The starting design was a nanobody (VHH) directed at a DUF3224 domain-containing protein from Verrucomicrobiae.

Target sequence, possibly one domain of the protein: MAIQLTSPDGFGLLEITKVQHEGEFTLVNMQGIVERYGFVKLTHEYEHVSEEMHGGTISGIGEAVLDHGDVVSSPLMGTFSRKGSKMKGFYTDFVTYGDMKFVTTEVDLITKKAELSFWSLQ

Starting nanobody: EVQLVESGGGQVETGGSLRLSCQASGSGSSIYALAWFRQRPGKEREFVATINHKRDRATYGSSVKGRFTISRDNAKSTVYLQMNSLKPEDTAVYYCYALFYRAESWGQGTQVTVSS

A model of the two together, with the target as the first chain:
Amino acid sequence: MAIQLTSPDGFGLLEITKVQHEGEFTLVNMQGIVERYGFVKLTHEYEHVSEEMHGGTISGIGEAVLDHGDVVSSPLMGTFSRKGSKMKGFYTDFVTYGDMKFVTTEVDLITKKAELSFWSLQ
Amino acid sequence: EVQLVESGGGQVETGGSLRLSCQASGSGSSIYALAWFRQRPGKEREFVATINHKRDRATYGSSVKGRFTISRDNAKSTVYLQMNSLKPEDTAVYYCYALFYRAESWGQGTQVTVSS
Repeated sequence: MAIQLTSPDGFGLLEITKVQHEGEFTLVNMQGIVERYGFVKLTHEYEHVSEEMHGGTISGIGEAVLDHGDVVSSPLMGTFSRKGSKMKGFYTDFVTYGDMKFVTTEVDLITKKAELSFWSLQ
Repeated sequence: EVQLVESGGGQVETGGSLRLSCQASGSGSSIYALAWFRQRPGKEREFVATINHKRDRATYGSSVKGRFTISRDNAKSTVYLQMNSLKPEDTAVYYCYALFYRAESWGQGTQVTVSS
């Protein structure tokens, strides 16, 4: 039995700009347009819990450039599962200015594309 | 499906101005955001400007901030990029971009050449 989510409050599409593997860690840098936040740079750090690399924890940070040139940041933390080249992430973040969101992502290491959906928590 | 068609590219001298247009046509999902990207010779495609559909909020890449202005005209289904104080490093193919739910659309691009 799985939780069914309503339509997301916002959506984004990002492209992967760098993938770096270091032991049990995979670092993925991404950037693209995210509804409400504009052009976003996003870093995910995946820590795998097994040698088969089926899933683990995710941490990272998002950054957006505002109209005035200021950068806002959003630390994030959660879990992910992996199926082949696709990493499905489930996390919360806290954005400068007080937004808090539940976020799902699907990051595809072959196509170099990522989808992001979010629901506002506050 | 929404189709995007750019126009307004061309050749201009350093310090000059150009206005790019992108007309959206067709039917489809609601547009979440409109943006311009560019690809300079020998470089990867980079973000230039975006405008949020509902809030009229615009943000810019650091290399164009203060010189470029993104705007839209809903009556004409058109987004614009006003480019002022152009420099040779602004020479690029400029692409219009639209974000939808789980989908995106790209224009074919329009060439801008800034001569010294």

Residues are numbered sequentially along each chain, without an antibody numbering scheme, and all mutations are in the nanobody. Every structure and every effect of a mutation described here was computed, not measured.

The nanobody lay across the target's strands. Its A35, F37, F47, T50, Y97 and L99 gathered around the target's I33, while CDR3 covered the target's F11 and L13 and formed salt bridges to K113 and E115. CDR2 and nearby framework reached the target's L66, D67 and H68, and the framework's R45 paired with the target's E15.

## Variant 1: R57Y

R57 in CDR2 lay against the target's D67 and formed a salt bridge with it. Its replacement was predicted to be harmless, but brought no gain and was not kept. The tyrosine only grazed D67, which suggests that the salt bridge contributed little.

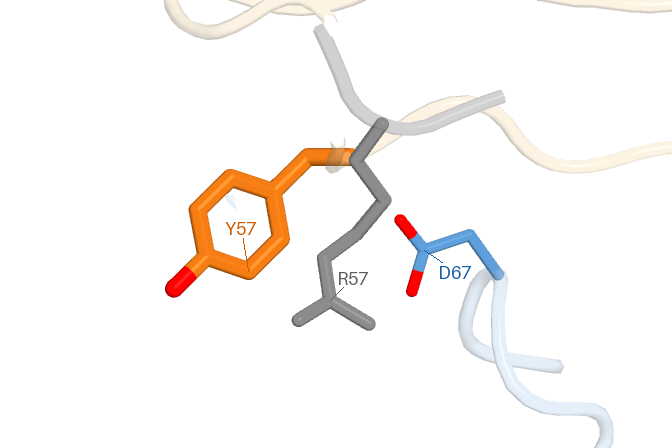
R57Y beside target D67, with the old side chain in gray, the new one in orange and target residues in blue. Throughout, dashed lines are the polar contacts of just the one model drawn; the discussion ignores those that don't recur across predictions.

## Variant 2: A35L+A58R+E104Y

A35 in CDR1 touched the target's I33, A58 in CDR2 brushed D67, and E104 in CDR3 contacted L13 and paired with K113. Computed binding went down sharply, and the nanobody could not be placed reliably. Crowding at I33 or loss of the salt bridge could be responsible, but the mutations cannot be separated here.

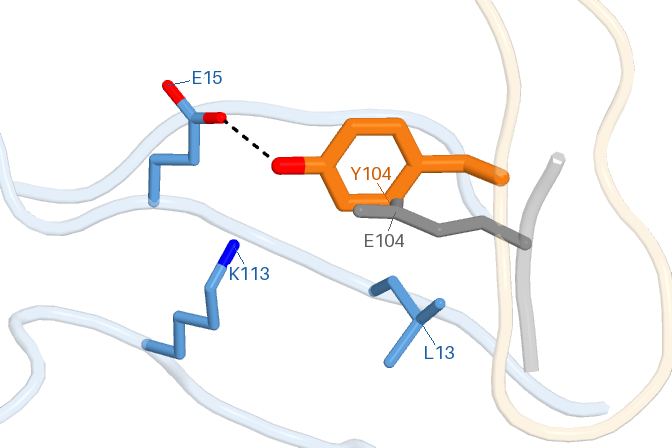
E104Y with target L13, E15 and K113.

## Variant 3: Y97R+Y101F

In CDR3, Y97 rested on the target's I33 and Y101 on P8 and F11. The calculation strongly disfavored the pair and gave no dependable complex. Bringing a charge up to the nonpolar I33 seems more disruptive than removing a hydroxyl from Y101, though neither was tested alone.

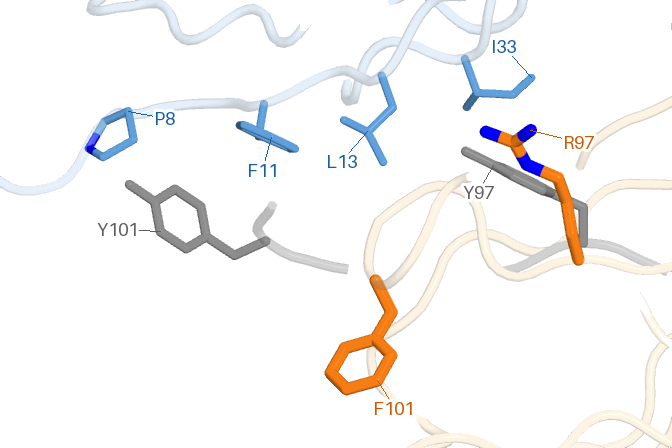
Y97R+Y101F laid onto the earlier design's pose, with target P8, F11, L13 and I33.

## Variant 4: T50L+Y101K+A103W

T50 in CDR2 sat against the target's I33 and G38. In CDR3, Y101 covered P8 and F11, while A103 just reached L13. This combination was predicted to impair binding severely, leaving the docking uncertain. Added bulk at 50 or 103 and the loss of a ring beside F11 are all possible causes.

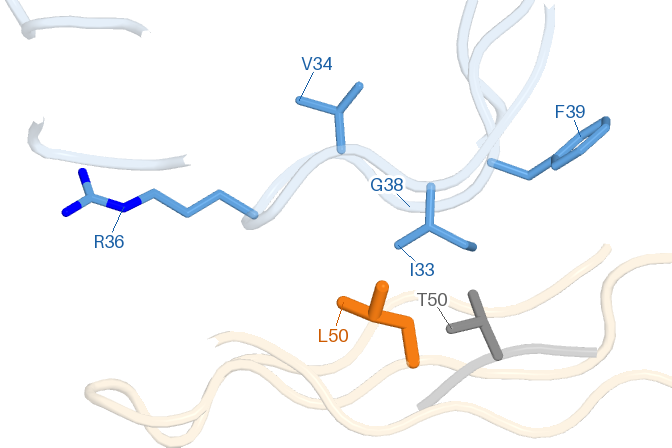
T50L with target I33, G38 and F39.

## Variant 5: Y32P+Y97F

Y32 in CDR1 contacted the target's F11 and E35, and Y97 contacted I33. Computed binding fell steeply, with no trustworthy arrangement of the two chains. Proline restricts the backbone and may have distorted CDR1, although a role for the hydroxyl of Y97 cannot be excluded.

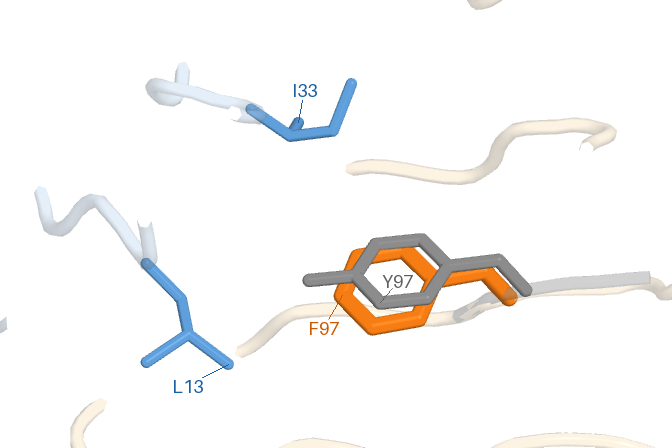
Y97F with target L13 and I33.

## Variant 6: Y32F

This mutation removed only the hydroxyl from the CDR1 ring that met the target's F11 and E35. Computed binding hardly moved, and the starting design remained the best so far. F32 kept both contacts, so the hydroxyl appeared dispensable. Elsewhere, the salt bridge from R57 to the target's D67 disappeared without evident cost.

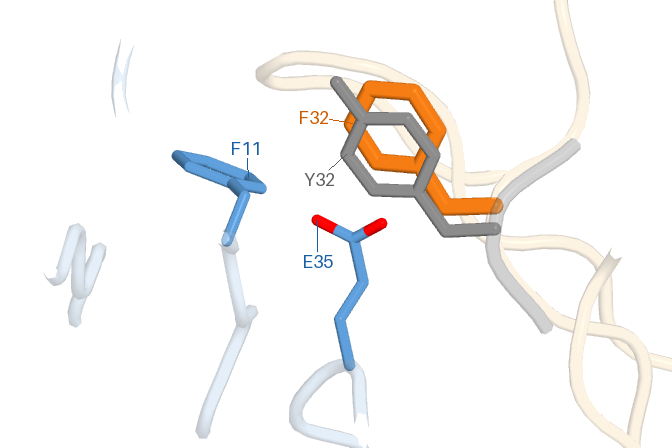
Y32F with target F11 and E35.

## Variant 7: L34M+N52D+R57Y

L34 in CDR1 had no consistent contact with the target. In CDR2, N52 brushed the target's R36 and R57 paired with D67. Together the mutations were predicted to improve binding, and all three were carried forward.

D52 and Y57 each hydrogen-bonded to the backbone of the target's R36. Y57 also lay against R36, Y37 and D67, and the nanobody's T59 gained contact with D67, while M34 made no lasting contact. A closer fit of CDR2 to this loop may explain the gain. Since R57Y alone had been neutral, at least one of the other mutations was apparently needed.

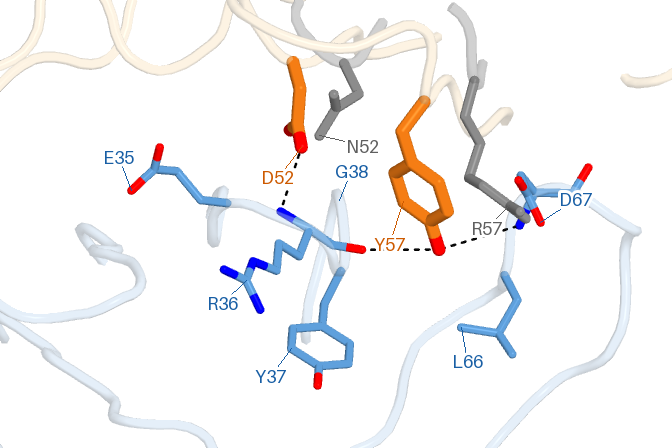
N52D+R57Y with target R36, Y37 and D67.

## Variant 8: A33Y+Y57E+R102Y

In the new best design, A33 in CDR1 grazed the target's I33, and Y57 held R36, Y37 and D67. R102 in CDR3 lay along F11 and formed a salt bridge with E115. The set was predicted to be very harmful, and no reliable complex emerged. It removed a charge pair, put an acid near D67 and added a large ring near I33, any of which might have mattered.

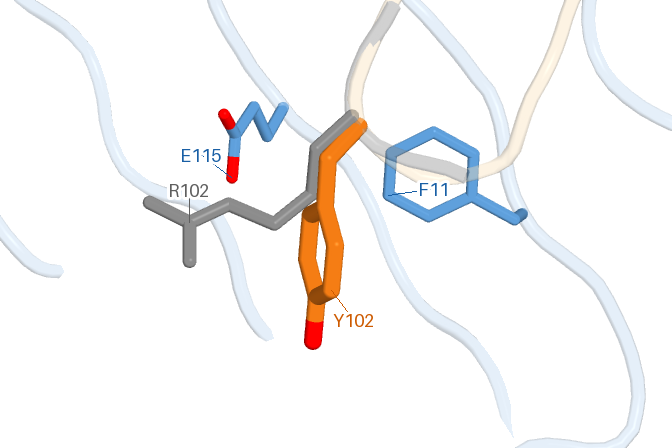
R102Y, with the variant laid onto the earlier design's pose, beside target F11 and E115.

## Variant 9: D52F+L99F+R102K

D52 hydrogen-bonded to the backbone of the target's R36, L99 in CDR3 touched L13 and I33, and R102 engaged F11 and E115. The calculation heavily disfavored this variant and left its position unresolved. Phenylalanine cannot make the side-chain hydrogen bond at 52 and may be too bulky at 99, while lysine keeps the charge of R102 but not its flat guanidinium group. Their separate effects are unknown.

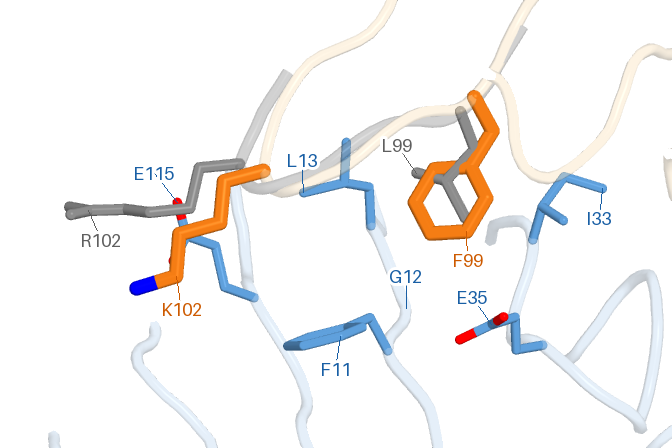
L99F+R102K with target F11, L13, I33 and E115.

## Variant 10: Y97W

Y97 formed part of the cluster around the target's I33. Enlarging its ring left computed binding about level, and the tyrosine was retained. W97 also rested on I33, so the site seemed to have room for a larger aromatic without rewarding it.

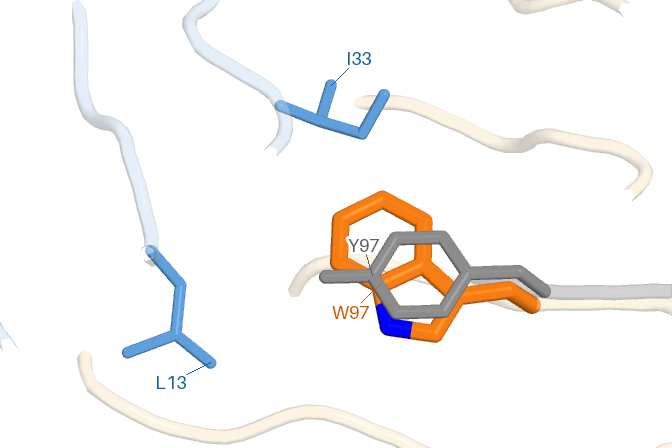
Y97W with target L13 and I33.

## Variant 11: A35K

The methyl group of A35 sat directly against the target's I33. Lysine here was predicted to impair binding greatly, and the chains no longer docked with any certainty. A long, charged side chain probably cannot fit in this tight, nonpolar spot. Crowding would also be consistent with the result for the variant containing A35L.

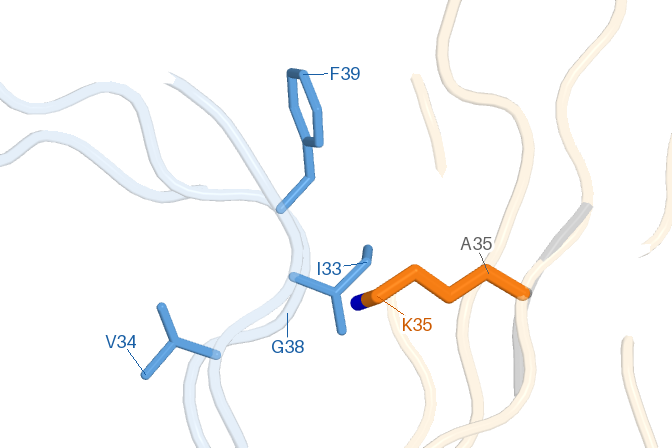
A35K laid onto the earlier design's pose, with target I33, G38 and F39.

## Variant 12: Y32Q

Y32 still spanned the target's F11 and E35. With glutamine in its place, computed binding went up, and this variant became the best design so far. Q32 kept the E35 contact but lost F11, so the contacts do not explain the gain. A slimmer, more flexible side chain may fit more easily than the ring of tyrosine or phenylalanine.

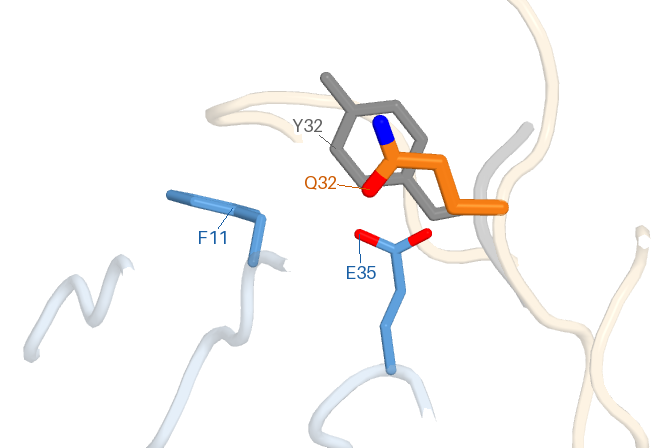
Y32Q with target F11 and E35.

## Variant 13: Y97G

This mutation removed the side chain with which Y97 met the target's I33. It was strongly disfavored by the calculation. G97 made no stable contact, and the framework's F47 also lost its hold on I33. Given that tryptophan was tolerated, a large side chain here probably both covers I33 and supports the surrounding cluster.

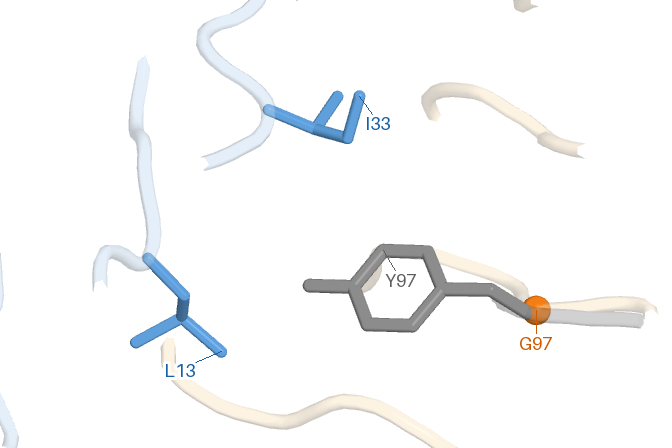
Y97G with target L13 and I33.

## Variant 14: E104T

E104 lay against the target's L13 and formed a salt bridge with K113. Computed binding dropped markedly with threonine. T104 still touched L13, but the salt bridge was gone, and the nanobody's R102 no longer lay against the target's E115. The pairing with K113 therefore seemed important, perhaps also for positioning this end of CDR3.

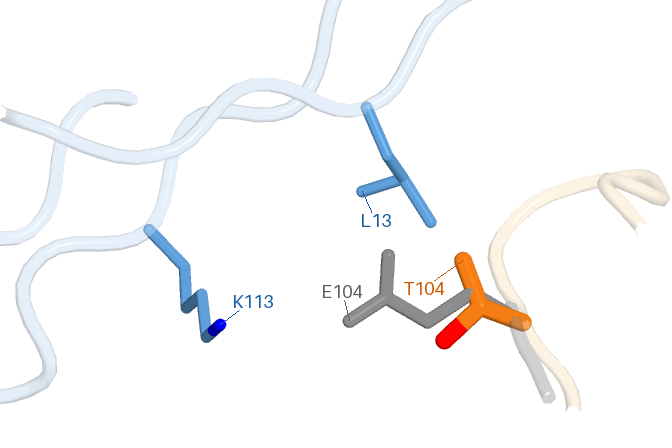
E104T with target L13 and K113.

## Variant 15: R55H+Y57E

In CDR2, R55 touched the target's R36, bringing like charges close, and Y57 now rested on R36 and D67. The pair was predicted to be harmless but no better, and was not adopted. Neither H55 nor E57 kept a persistent contact. These positions may matter little, or relief of the repulsion may have offset the lost contacts.

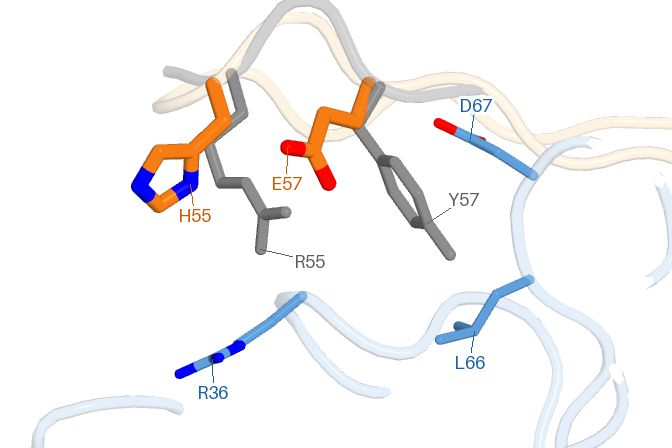
R55H+Y57E with target R36, L66 and D67.

## Variant 16: A103T

A103 in CDR3 made only glancing contact with the target's F11 and L13. The calculation was essentially indifferent to threonine, so alanine stayed. T103 touched the same residues just as lightly, as might be expected at the rim of the interface. R102 again ceased to lie against the target's E115, which suggests that this loss alone did not explain the effect of E104T.

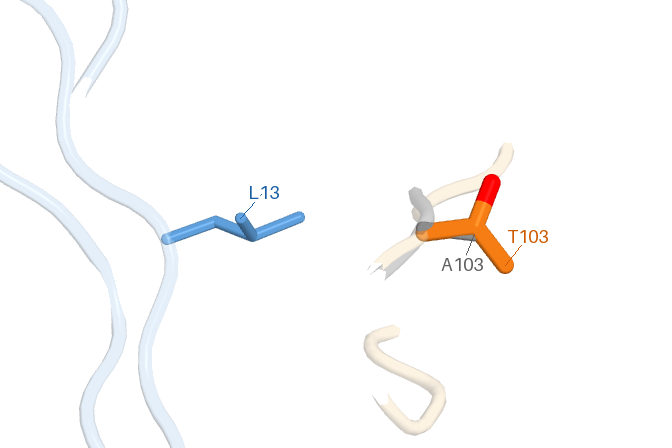
A103T beside target L13.

## Variant 17: L99K

In the best design so far, L99 sat among the target's F11, L13 and I33. Lysine was predicted to be very harmful. K99 reached all of these and G12 as well, but the nanobody's A35 lost contact with I33 and its E104 with L13. A charge in this hydrophobic patch was probably costly and unsettled its neighbors, despite the wider reach.

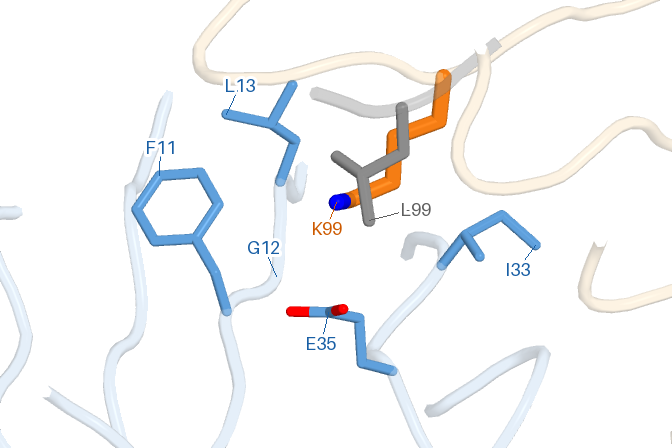
L99K with target F11, G12, L13 and I33.

## Variant 18: Q32L+H53I

Q32 touched the target's E35, while H53 in CDR2 had no regular contact. The calculation favored the pair, and both mutations were kept. L32 contacted F11 as well as E35, I53 made no lasting contact, and the nanobody's R55 gained a salt bridge with E35. Leucine may supply a nonpolar surface for F11 without the bulk of a ring, but I53 could have contributed by reshaping CDR2.

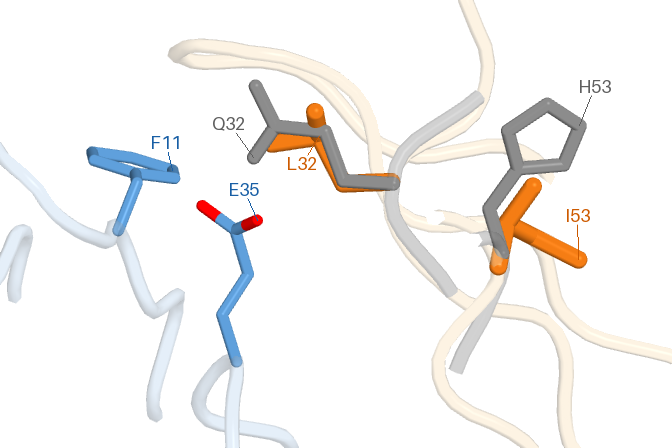
Q32L+H53I with target F11 and E35.

## The final design

The best design overall carried Y32L+L34M+N52D+H53I+R57Y. Its predicted binding was far better than that of the start, and its interface was modelled with confidence.

Final nanobody: EVQLVESGGGQVETGGSLRLSCQASGSGSSILAMAWFRQRPGKEREFVATIDIKRDYATYGSSVKGRFTISRDNAKSTVYLQMNSLKPEDTAVYYCYALFYRAESWGQGTQVTVSS

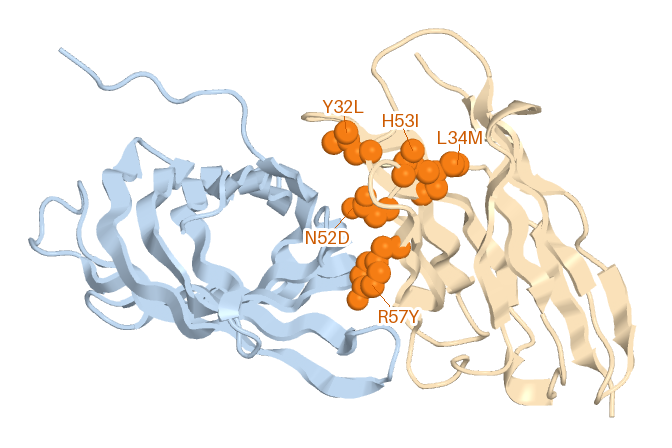
The whole final complex, with the target in pale blue, the nanobody in pale orange and the side chains that differ from the start as orange spheres.

## What this target wants

The predictions favored a close, nonpolar fit over the target's I33, L13 and F11. In the nanobody, that meant a small residue at 35, a large aromatic at 97 (tyrosine or tryptophan) and leucine at 99. F37, F47, T50 and Y101 completed this surface but were never mutated individually. At its edge, the calculation favored an acid at 104 facing the target's K113. R102 paired with E115 nearby, although its importance was not isolated.

The predicted gains came with mutations in CDR1 and CDR2, beside the target's E35 and R36. Position 32 did better with glutamine, or with leucine alongside I53, than with an aromatic ring. D52, which bonded to the R36 backbone, belonged to a favored combination. Positions 55, 57 and 103 tolerated some change, and a salt bridge to the target's D67 appeared unnecessary.

The clearest things to avoid, according to the predictions, were lysine at 35 or 99, removal of the side chain at 97, and loss of the acid at 104.